Side-chain edits in a minibinder against a Paenibacillus PilZ domain protein

The binder covers a surface of a Paenibacillus PilZ domain-containing protein where leucine, phenylalanine and alanine side chains from the strands lie between two loop segments. The loops mix hydrophobic, polar and charged residues and offer backbone groups for hydrogen bonding. All structures here are modelled, and each effect on binding is predicted by scoring those models, not measured.

Target sequence: MNLRKEPFRYLFTEPHPCLLELTEFNGTPVSSKPAEAVLINLSKGGCKIVSGLNLHADTNQVVVKLHLPLTETPILCPATIQWQRAQDSTRFEYGLQFQLPPSEKERILVDLRTLAAERKIVVE

Starting binder, 63 residues: MIDLEEFRLEAEDPDFGLLAQIGNNTFFYDKKTKTYQVITPKGPLKLETKEEFIEAARKALEQ

Predicted complex (target, then binder):
Amino acid sequence: MNLRKEPFRYLFTEPHPCLLELTEFNGTPVSSKPAEAVLINLSKGGCKIVSGLNLHADTNQVVVKLHLPLTETPILCPATIQWQRAQDSTRFEYGLQFQLPPSEKERILVDLRTLAAERKIVVE
Amino acid sequence: MIDLEEFRLEAEDPDFGLLAQIGNNTFFYDKKTKTYQVITPKGPLKLETKEEFIEAARKALEQ
């Protein structure tokens, strides 16, 4: 019996920089330079970020590689953009779903415990 | 905002993977396909030359 159906999400108490690269656009593999973004919340299965890029993900299928600097060694997370929402004319929120095997998701959880001990995240 | 000369210098970078936002358009060079791409509200555009890419950036900056 599974008593919890969804991973806990953790909110960053301060803006947390990350990087994103485009790796697939509408079914076609691509390669881009990393762009800056801000990590808002995180679970082992996904996250929310804010970016200055408008990828128009409501009409495009976008796959990214997210650089998650949770500790000193960034976790490189393949992810699909699930949804996009404009914060304003220059800032866009993206919901990302990670495409990671269970072992890599456990690495995220280990790093989340470190961040919690450092009081950088809280349960949402 | 990125200016046109900065955009041109980044587009000429040999370790290229330019990813820049101008207005509502995202400009990037795809190193795998060697194509210049612009993601617009009306859909993606693939451009054949660096000069077309820089001209598209110039027009977007004028908006």

Each design is made from the parent, the best sequence so far, and compared with it. Edits always refer to the binder.

The first design combines E10L, Q21K, N24D and K59E. Binder Gln21 lies against target Gly52, Leu53 and Asn54 and hydrogen-bonds to the Asn54 backbone, while the backbone of binder Asn24 bonds to target His56. The helical Glu10 and Lys59 make no lasting contact. The design ranks worse, and its pose is uncertain. Loss of the glutamine's hydrogen bond may contribute.

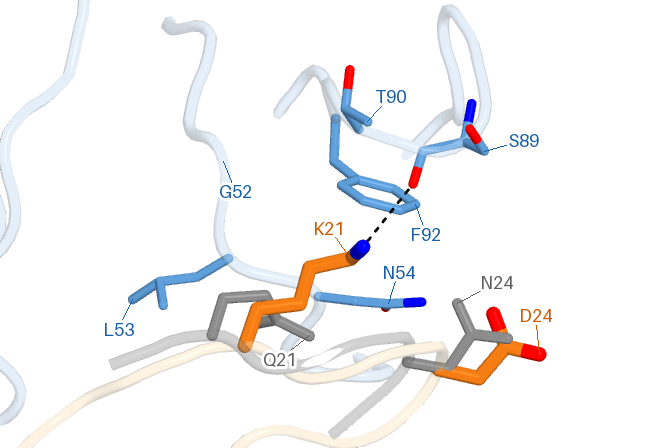
Q21K and N24D near target Gly52, Leu53 and Asn54, with old side chains gray, new ones orange and target residues blue. The close-ups each come from a single predicted structure, whose polar contacts are dashed; only those that persist from model to model count as bonds in the text.

The next design carries D13M, L19K, Y29L and K32N. In the binder's loops, Leu19 rests on target Ala35 and Leu53, and Lys32 on target Pro29, Val30 and Ser31; Asp13 and Tyr29 only graze the surface. By the score it is far inferior, with no reliable placement. A charge on the nonpolar patch beneath position 19 is a plausible cause.

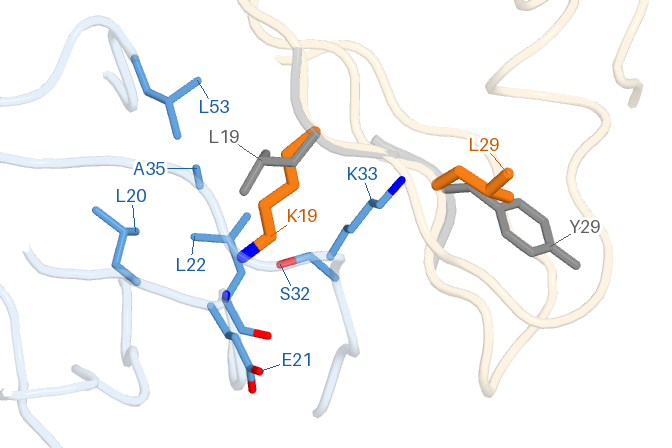
L19K and Y29L, overlaid on the parent's pose, near target Leu22, Ala35 and Leu53.

L18D, K31S, K32F and P44Y follow. Binder Leu18 brushes target Lys33, Lys31 bonds backbone to backbone with target Ser31, Lys32 lies along the same loop, and Pro44 meets target Phe25. This combination ranks worse. Binder Ser31 adds a hydrogen bond to target Ser31, Phe32 keeps the lysine's partners, and Tyr44 reaches target Phe25 and Thr28. These contacts do not explain the decline.

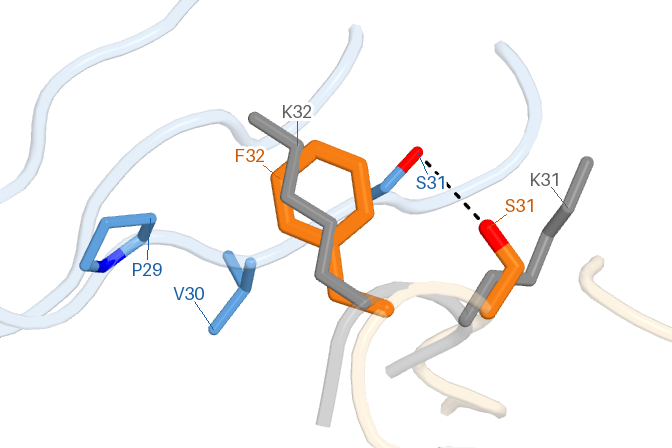
K32F and K31S beside target Pro29, Val30 and Ser31.

Another design makes N24L, T26W, D30Y and K31S. On the binder's second strand, Thr26 and Asp30 hydrogen-bond to the backbone of target Asn54 and Ser31, respectively, while Asn24 and Lys31 bond through their own backbones. The result is far inferior by the score and lacks a dependable pose. Large aromatics probably cannot reproduce the close bonds of short polar side chains.

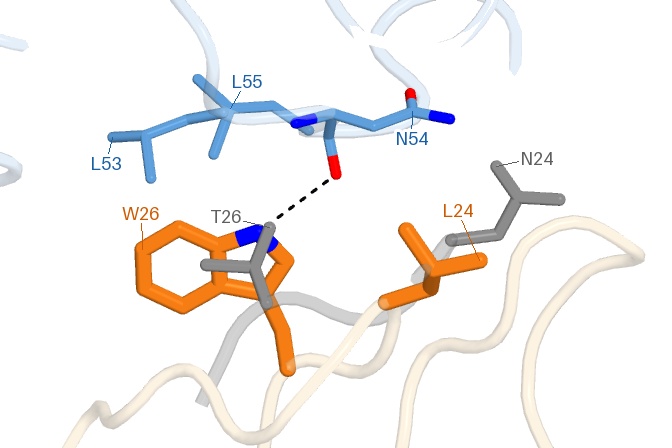
T26W and N24L near target Leu53, Asn54 and Leu55.

L18H, K32Y and I39E alter the binder's peripheral Leu18, its loop contact Lys32, and third-strand Ile39, which sits against target Phe25, Leu55 and His56. The design ranks far worse and cannot be placed with confidence. Partly burying a glutamate among hydrophobic residues may be the main cost.

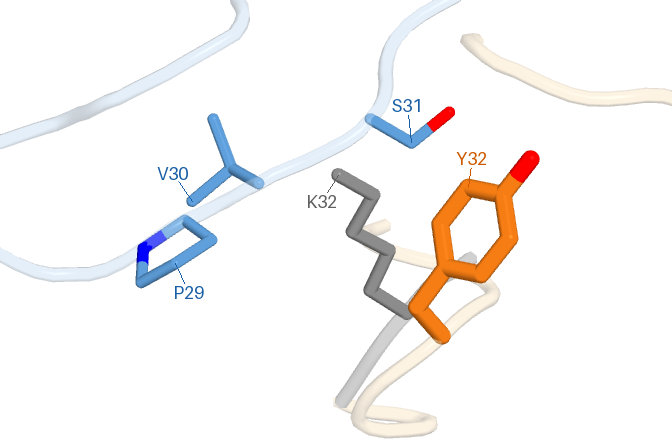
K32Y, overlaid on the parent's pose, beside target Pro29, Val30 and Ser31.

G17N, Q21K and P44D come together next. Binder Gly17 shares a backbone hydrogen bond with target Lys33, Gln21 bonds to target Asn54, and fourth-strand Pro44 touches target Phe25. The score puts this design far below the parent, and no clear pose emerges. Aspartate is a poor partner for an aromatic face, though either other edit could matter as much.

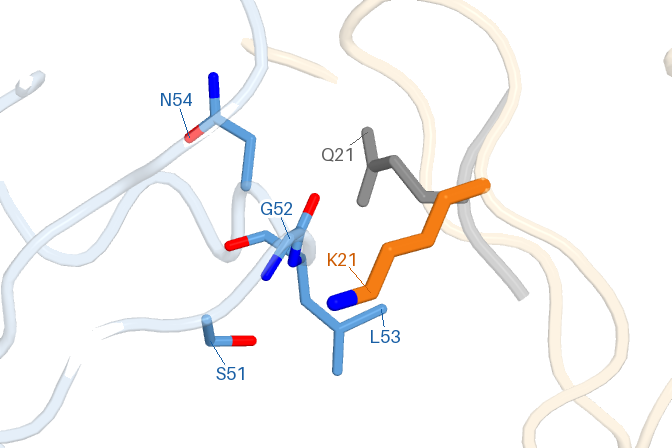
Q21K, overlaid on the parent's pose, near target Gly52, Leu53 and Asn54.

L18F, L19G and Q21H change the binder stretch entering the first strand, where Leu18 skims target Lys33, Leu19 covers Ala35 and Leu53, and Gln21 bonds to Asn54. This design ranks far worse, leaving its contacts unresolved. Glycine offers no side chain to the hydrophobic patch, and histidine may miss the glutamine's bonding geometry.

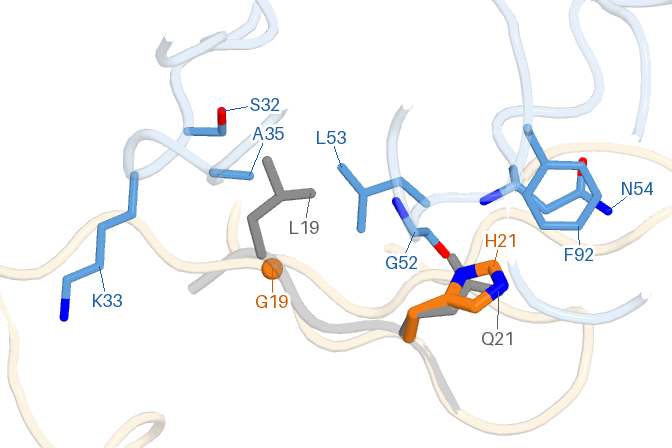
Q21H and L19G, overlaid on the parent's pose, near target Ala35, Leu53 and Asn54.

In the design with L18V, N24D, F28G and Q37I, the replaced binder Phe28 lies on target Leu22 and Val30. Binder Asn24 bonds to target His56, and Leu18 and Gln37 make only glancing contact. It is far inferior by the score, without a trustworthy pose. Removing the ring likely leaves a hydrophobic gap.

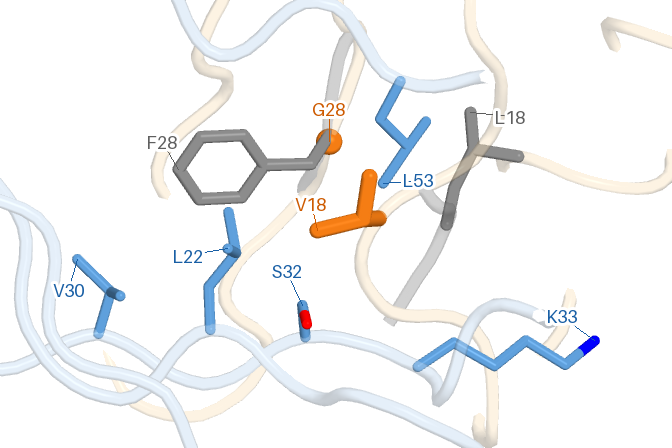
L18V and F28G, overlaid on the parent's pose, near target Leu22, Val30 and Lys33.

N24H, F28W, D30H and K32R replace the binder's Asn24, next to target His56, and its Phe28, Asp30 and Lys32, which all touch target Val30. The ranking is far worse and the placement doubtful. Tryptophan may crowd the site, and histidine may lose the aspartate's bond to the target Ser31 backbone.

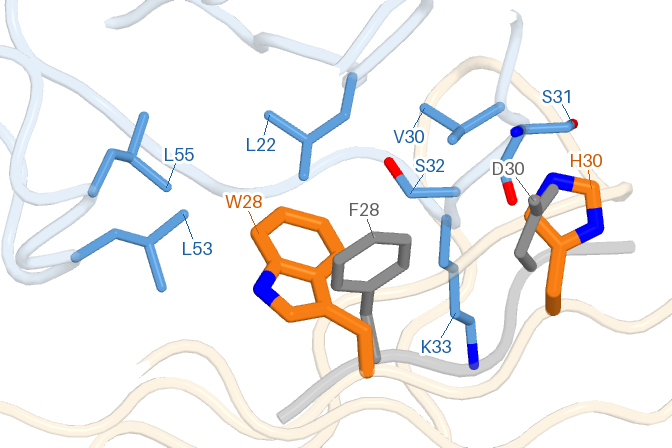
F28W and D30H, overlaid on the parent's pose, near target Leu22, Val30 and Ser31.

G17P, L19V, Q21K and N24D affect binder residues that contact, in that order, target Lys33, Leu53, Asn54 and His56. The design proves far inferior by the score, and the model settles on no firm pose. Proline constrains the loop and lacks a backbone NH, but Q21K, shared with earlier poorly ranked designs, is also suspect.

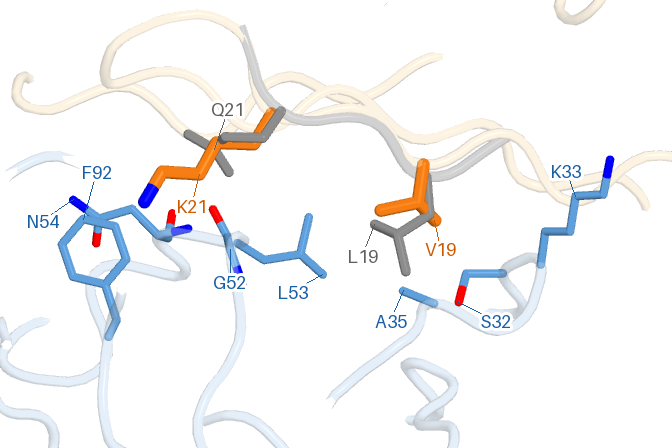
Q21K and L19V, overlaid on the parent's pose, near target Ala35, Leu53 and Asn54.

The following design has Q21R, I39L and T40L. Binder Gln21 bonds to target Asn54, Ile39 contacts target Phe25, Leu55 and His56, and Thr40 just reaches His56. It ranks far worse, with no credible pose. Replacing Gln21 again accompanies a decline, so the conservative edit at position 39 cannot be judged separately.

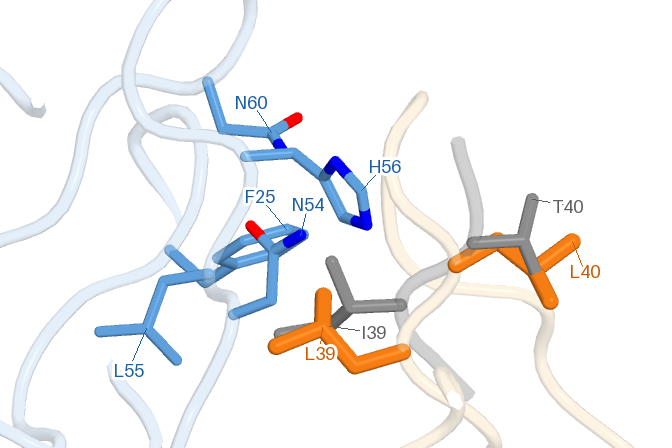
I39L and T40L, overlaid on the parent's pose, near target Phe25, Leu55 and His56.

L19A, N24I and Y29F change binder Leu19, on target Ala35 and Leu53, Asn24, bonded to target His56, and the marginal Tyr29. The design ranks about level with the starting sequence, which remains the parent. Ala19 retains target Leu53, and Ile24 has no stable contact. Elsewhere, binder Thr26, Phe28 and Thr40 gain contacts with target Leu53, Ser32 and Asn60, respectively, perhaps offsetting the losses.

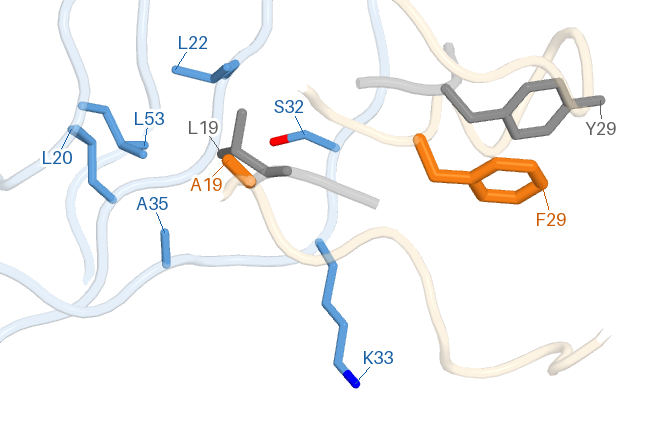
L19A and Y29F near target Ser32, Ala35 and Leu53.

Next come D3E, G17A, L19V and K32E. Binder Asp3 has no steady partner, Gly17 bonds to target Lys33, Leu19 covers Ala35 and Leu53, and Lys32 lies along Pro29 to Ser31. The design is inferior by the score. Ala17 and Val19 keep the old contacts and both pack against target Lys33, whereas Glu32 largely leaves its loop. That withdrawal, or valine's different shape, may be responsible.

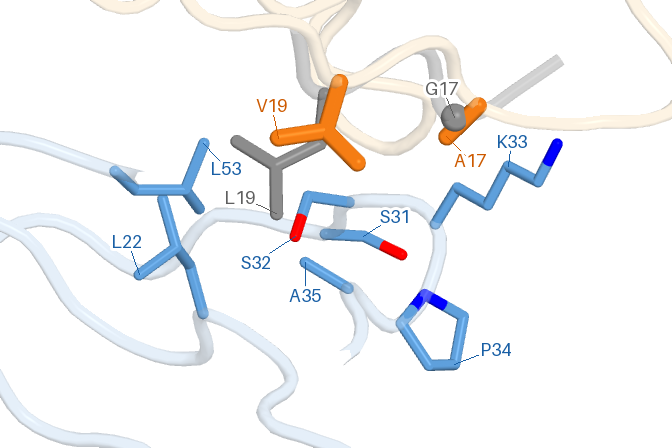
L19V and G17A near target Ser32, Lys33, Ala35 and Leu53.

G17A, L18K, A20H and K31E are then combined. Binder Gly17 and Lys31 make backbone bonds to target Lys33 and Ser31, while Leu18 and Ala20 lightly touch target Lys33 and Leu53. This design ranks far better and becomes the parent, carrying all four edits forward. Both backbone bonds disappear, but Glu31 forms a salt bridge with target Lys33, and Ala17 rests against that lysine. Binder Asn24 and Asn25 gain hydrogen bonds to target Asn54 and His56. The charge pairing and new bonds may both help, although no edit is isolated.

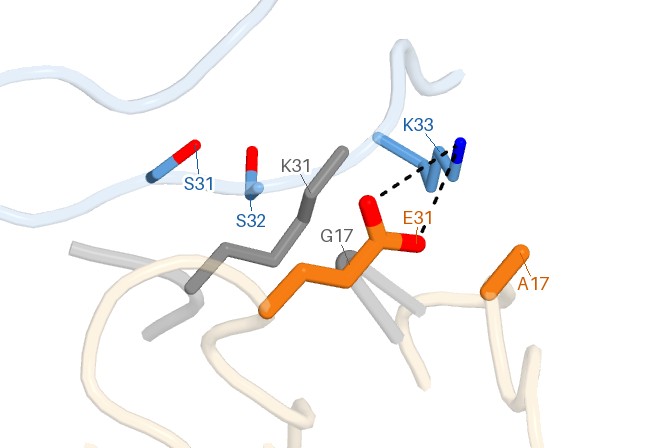
K31E and G17A beside target Ser31, Ser32 and Lys33.

On this parent, E10L and A11V alter first-helix residues with no steady target contact, and A17G removes the methyl group beside target Lys33. The ranking is essentially unchanged, and the parent stays. Gly17 now only grazes Lys33, and binder Leu19 loses target Ala35. Ala17 therefore seems unlikely to account for much of the preceding gain.

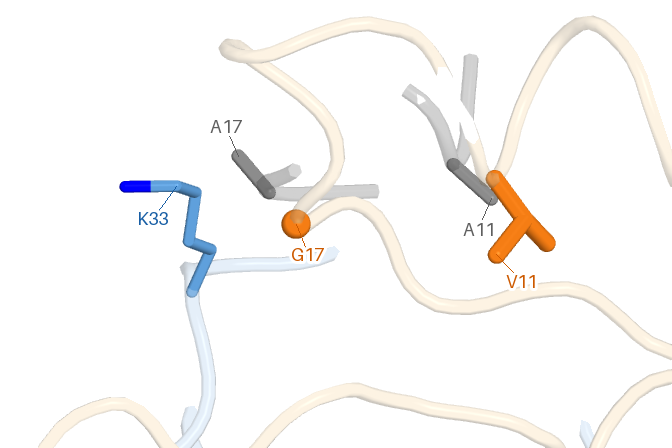
A17G and A11V with target Lys33.

Y29L, E31I and P41R replace binder Tyr29, which brushes target Ser31, Glu31, paired with target Lys33, and the loop residue Pro41, which touches target His56 and bonds through its backbone to Thr59. The design is superior by the score, and all three edits pass into the new parent. Arg41 keeps the proline's contacts and adds a salt bridge to target Asp58. Ile31 gives up the Lys33 pairing, lies against target Ser31 and Ser32, and restores the backbone bond to Ser31. Either change could supply the gain.

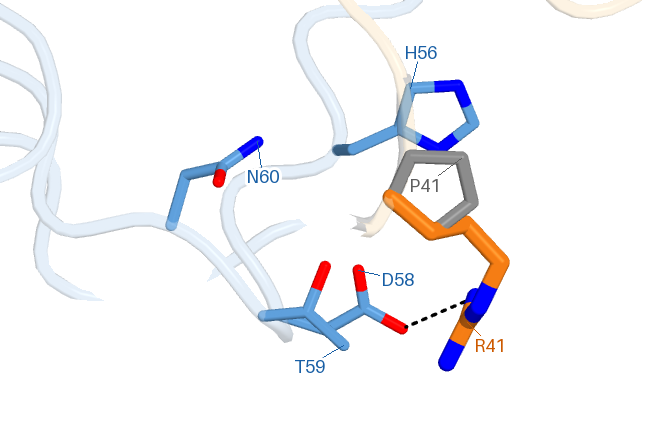
P41R near target His56, Asp58 and Thr59.

E10L, R41P and E62S exchange two helical binder residues outside the interface, along with the arginine paired to target Asp58. This design ranks worse. Pro41 still contacts target His56 and Thr59, but the salt bridge is gone, as is the contact of binder Thr26 with target Leu53. Since E10L also appears in a design with unchanged rank, losing the arginine is the likeliest cause.

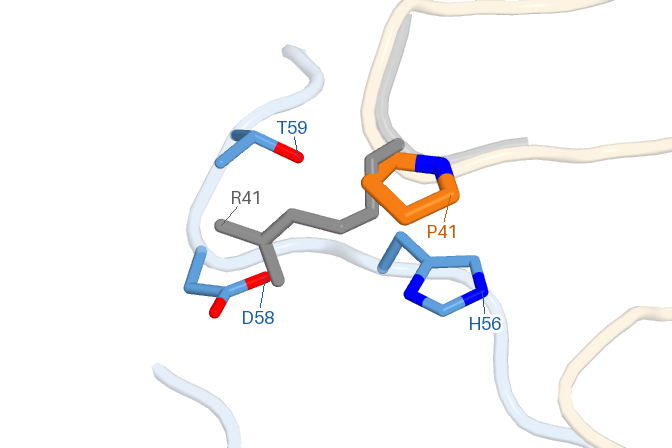
R41P near target His56, Asp58 and Thr59.

L19G, I31E and T33K are made on the same parent. Binder Leu19 here spans target Leu22, Ser32, Lys33, Ala35 and Leu53, Ile31 lies on target Ser31 and Ser32, and Thr33 has no lasting contact. By the score the design is far inferior. Gly19 scarcely reaches target Leu53, Glu31 touches target Lys33 without a salt bridge, and the binder's new Lys33 bonds to the target Pro29 backbone. Because an earlier parent accommodates Glu31, the emptied hydrophobic patch is the more probable explanation.

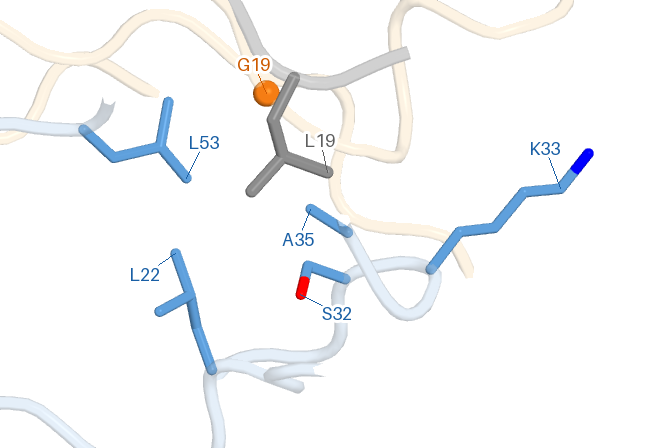
L19G near target Leu22, Ser32, Lys33, Ala35 and Leu53.

The best design overall carries G17A, L18K, A20H, Y29L, K31I and P41R. It ranks far better than the start, and its interface is predicted with confidence.

Final binder: MIDLEEFRLEAEDPDFAKLHQIGNNTFFLDIKTKTYQVITRKGPLKLETKEEFIEAARKALEQ

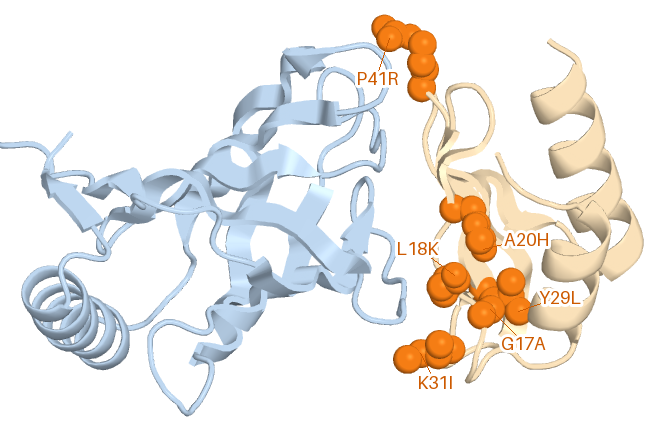
The whole final complex, with the target pale blue, the binder pale orange and side chains that differ from the start as orange spheres.

The predictions favor a hydrophobic center, with binder Leu19 on target Leu22, Ala35 and Leu53, Phe28 on target Leu22 and Val30, Ile39 on target Phe25 and Leu55, and Pro44 on Phe25. Around it they favor polar side chains that bond to the target's loop backbone: binder Gln21 and Thr26 to Asn54, and Asp30 to Ser31. At the edges, arginine at binder position 41 suits target Asp58, while position 31 can hold either isoleucine against the target's serines or glutamate near its Lys33.

The predictions disfavor designs with glycine at binder positions 19 or 28, charge at 19, 39 or 44, bulkier rings at 26, 28 or 30, or any tested replacement of Gln21 or Lys32. Alanine at 19 is tolerated in one combination, and added contacts alone do not ensure a better rank. Because every design changes several residues, these preferences for individual positions remain inferences.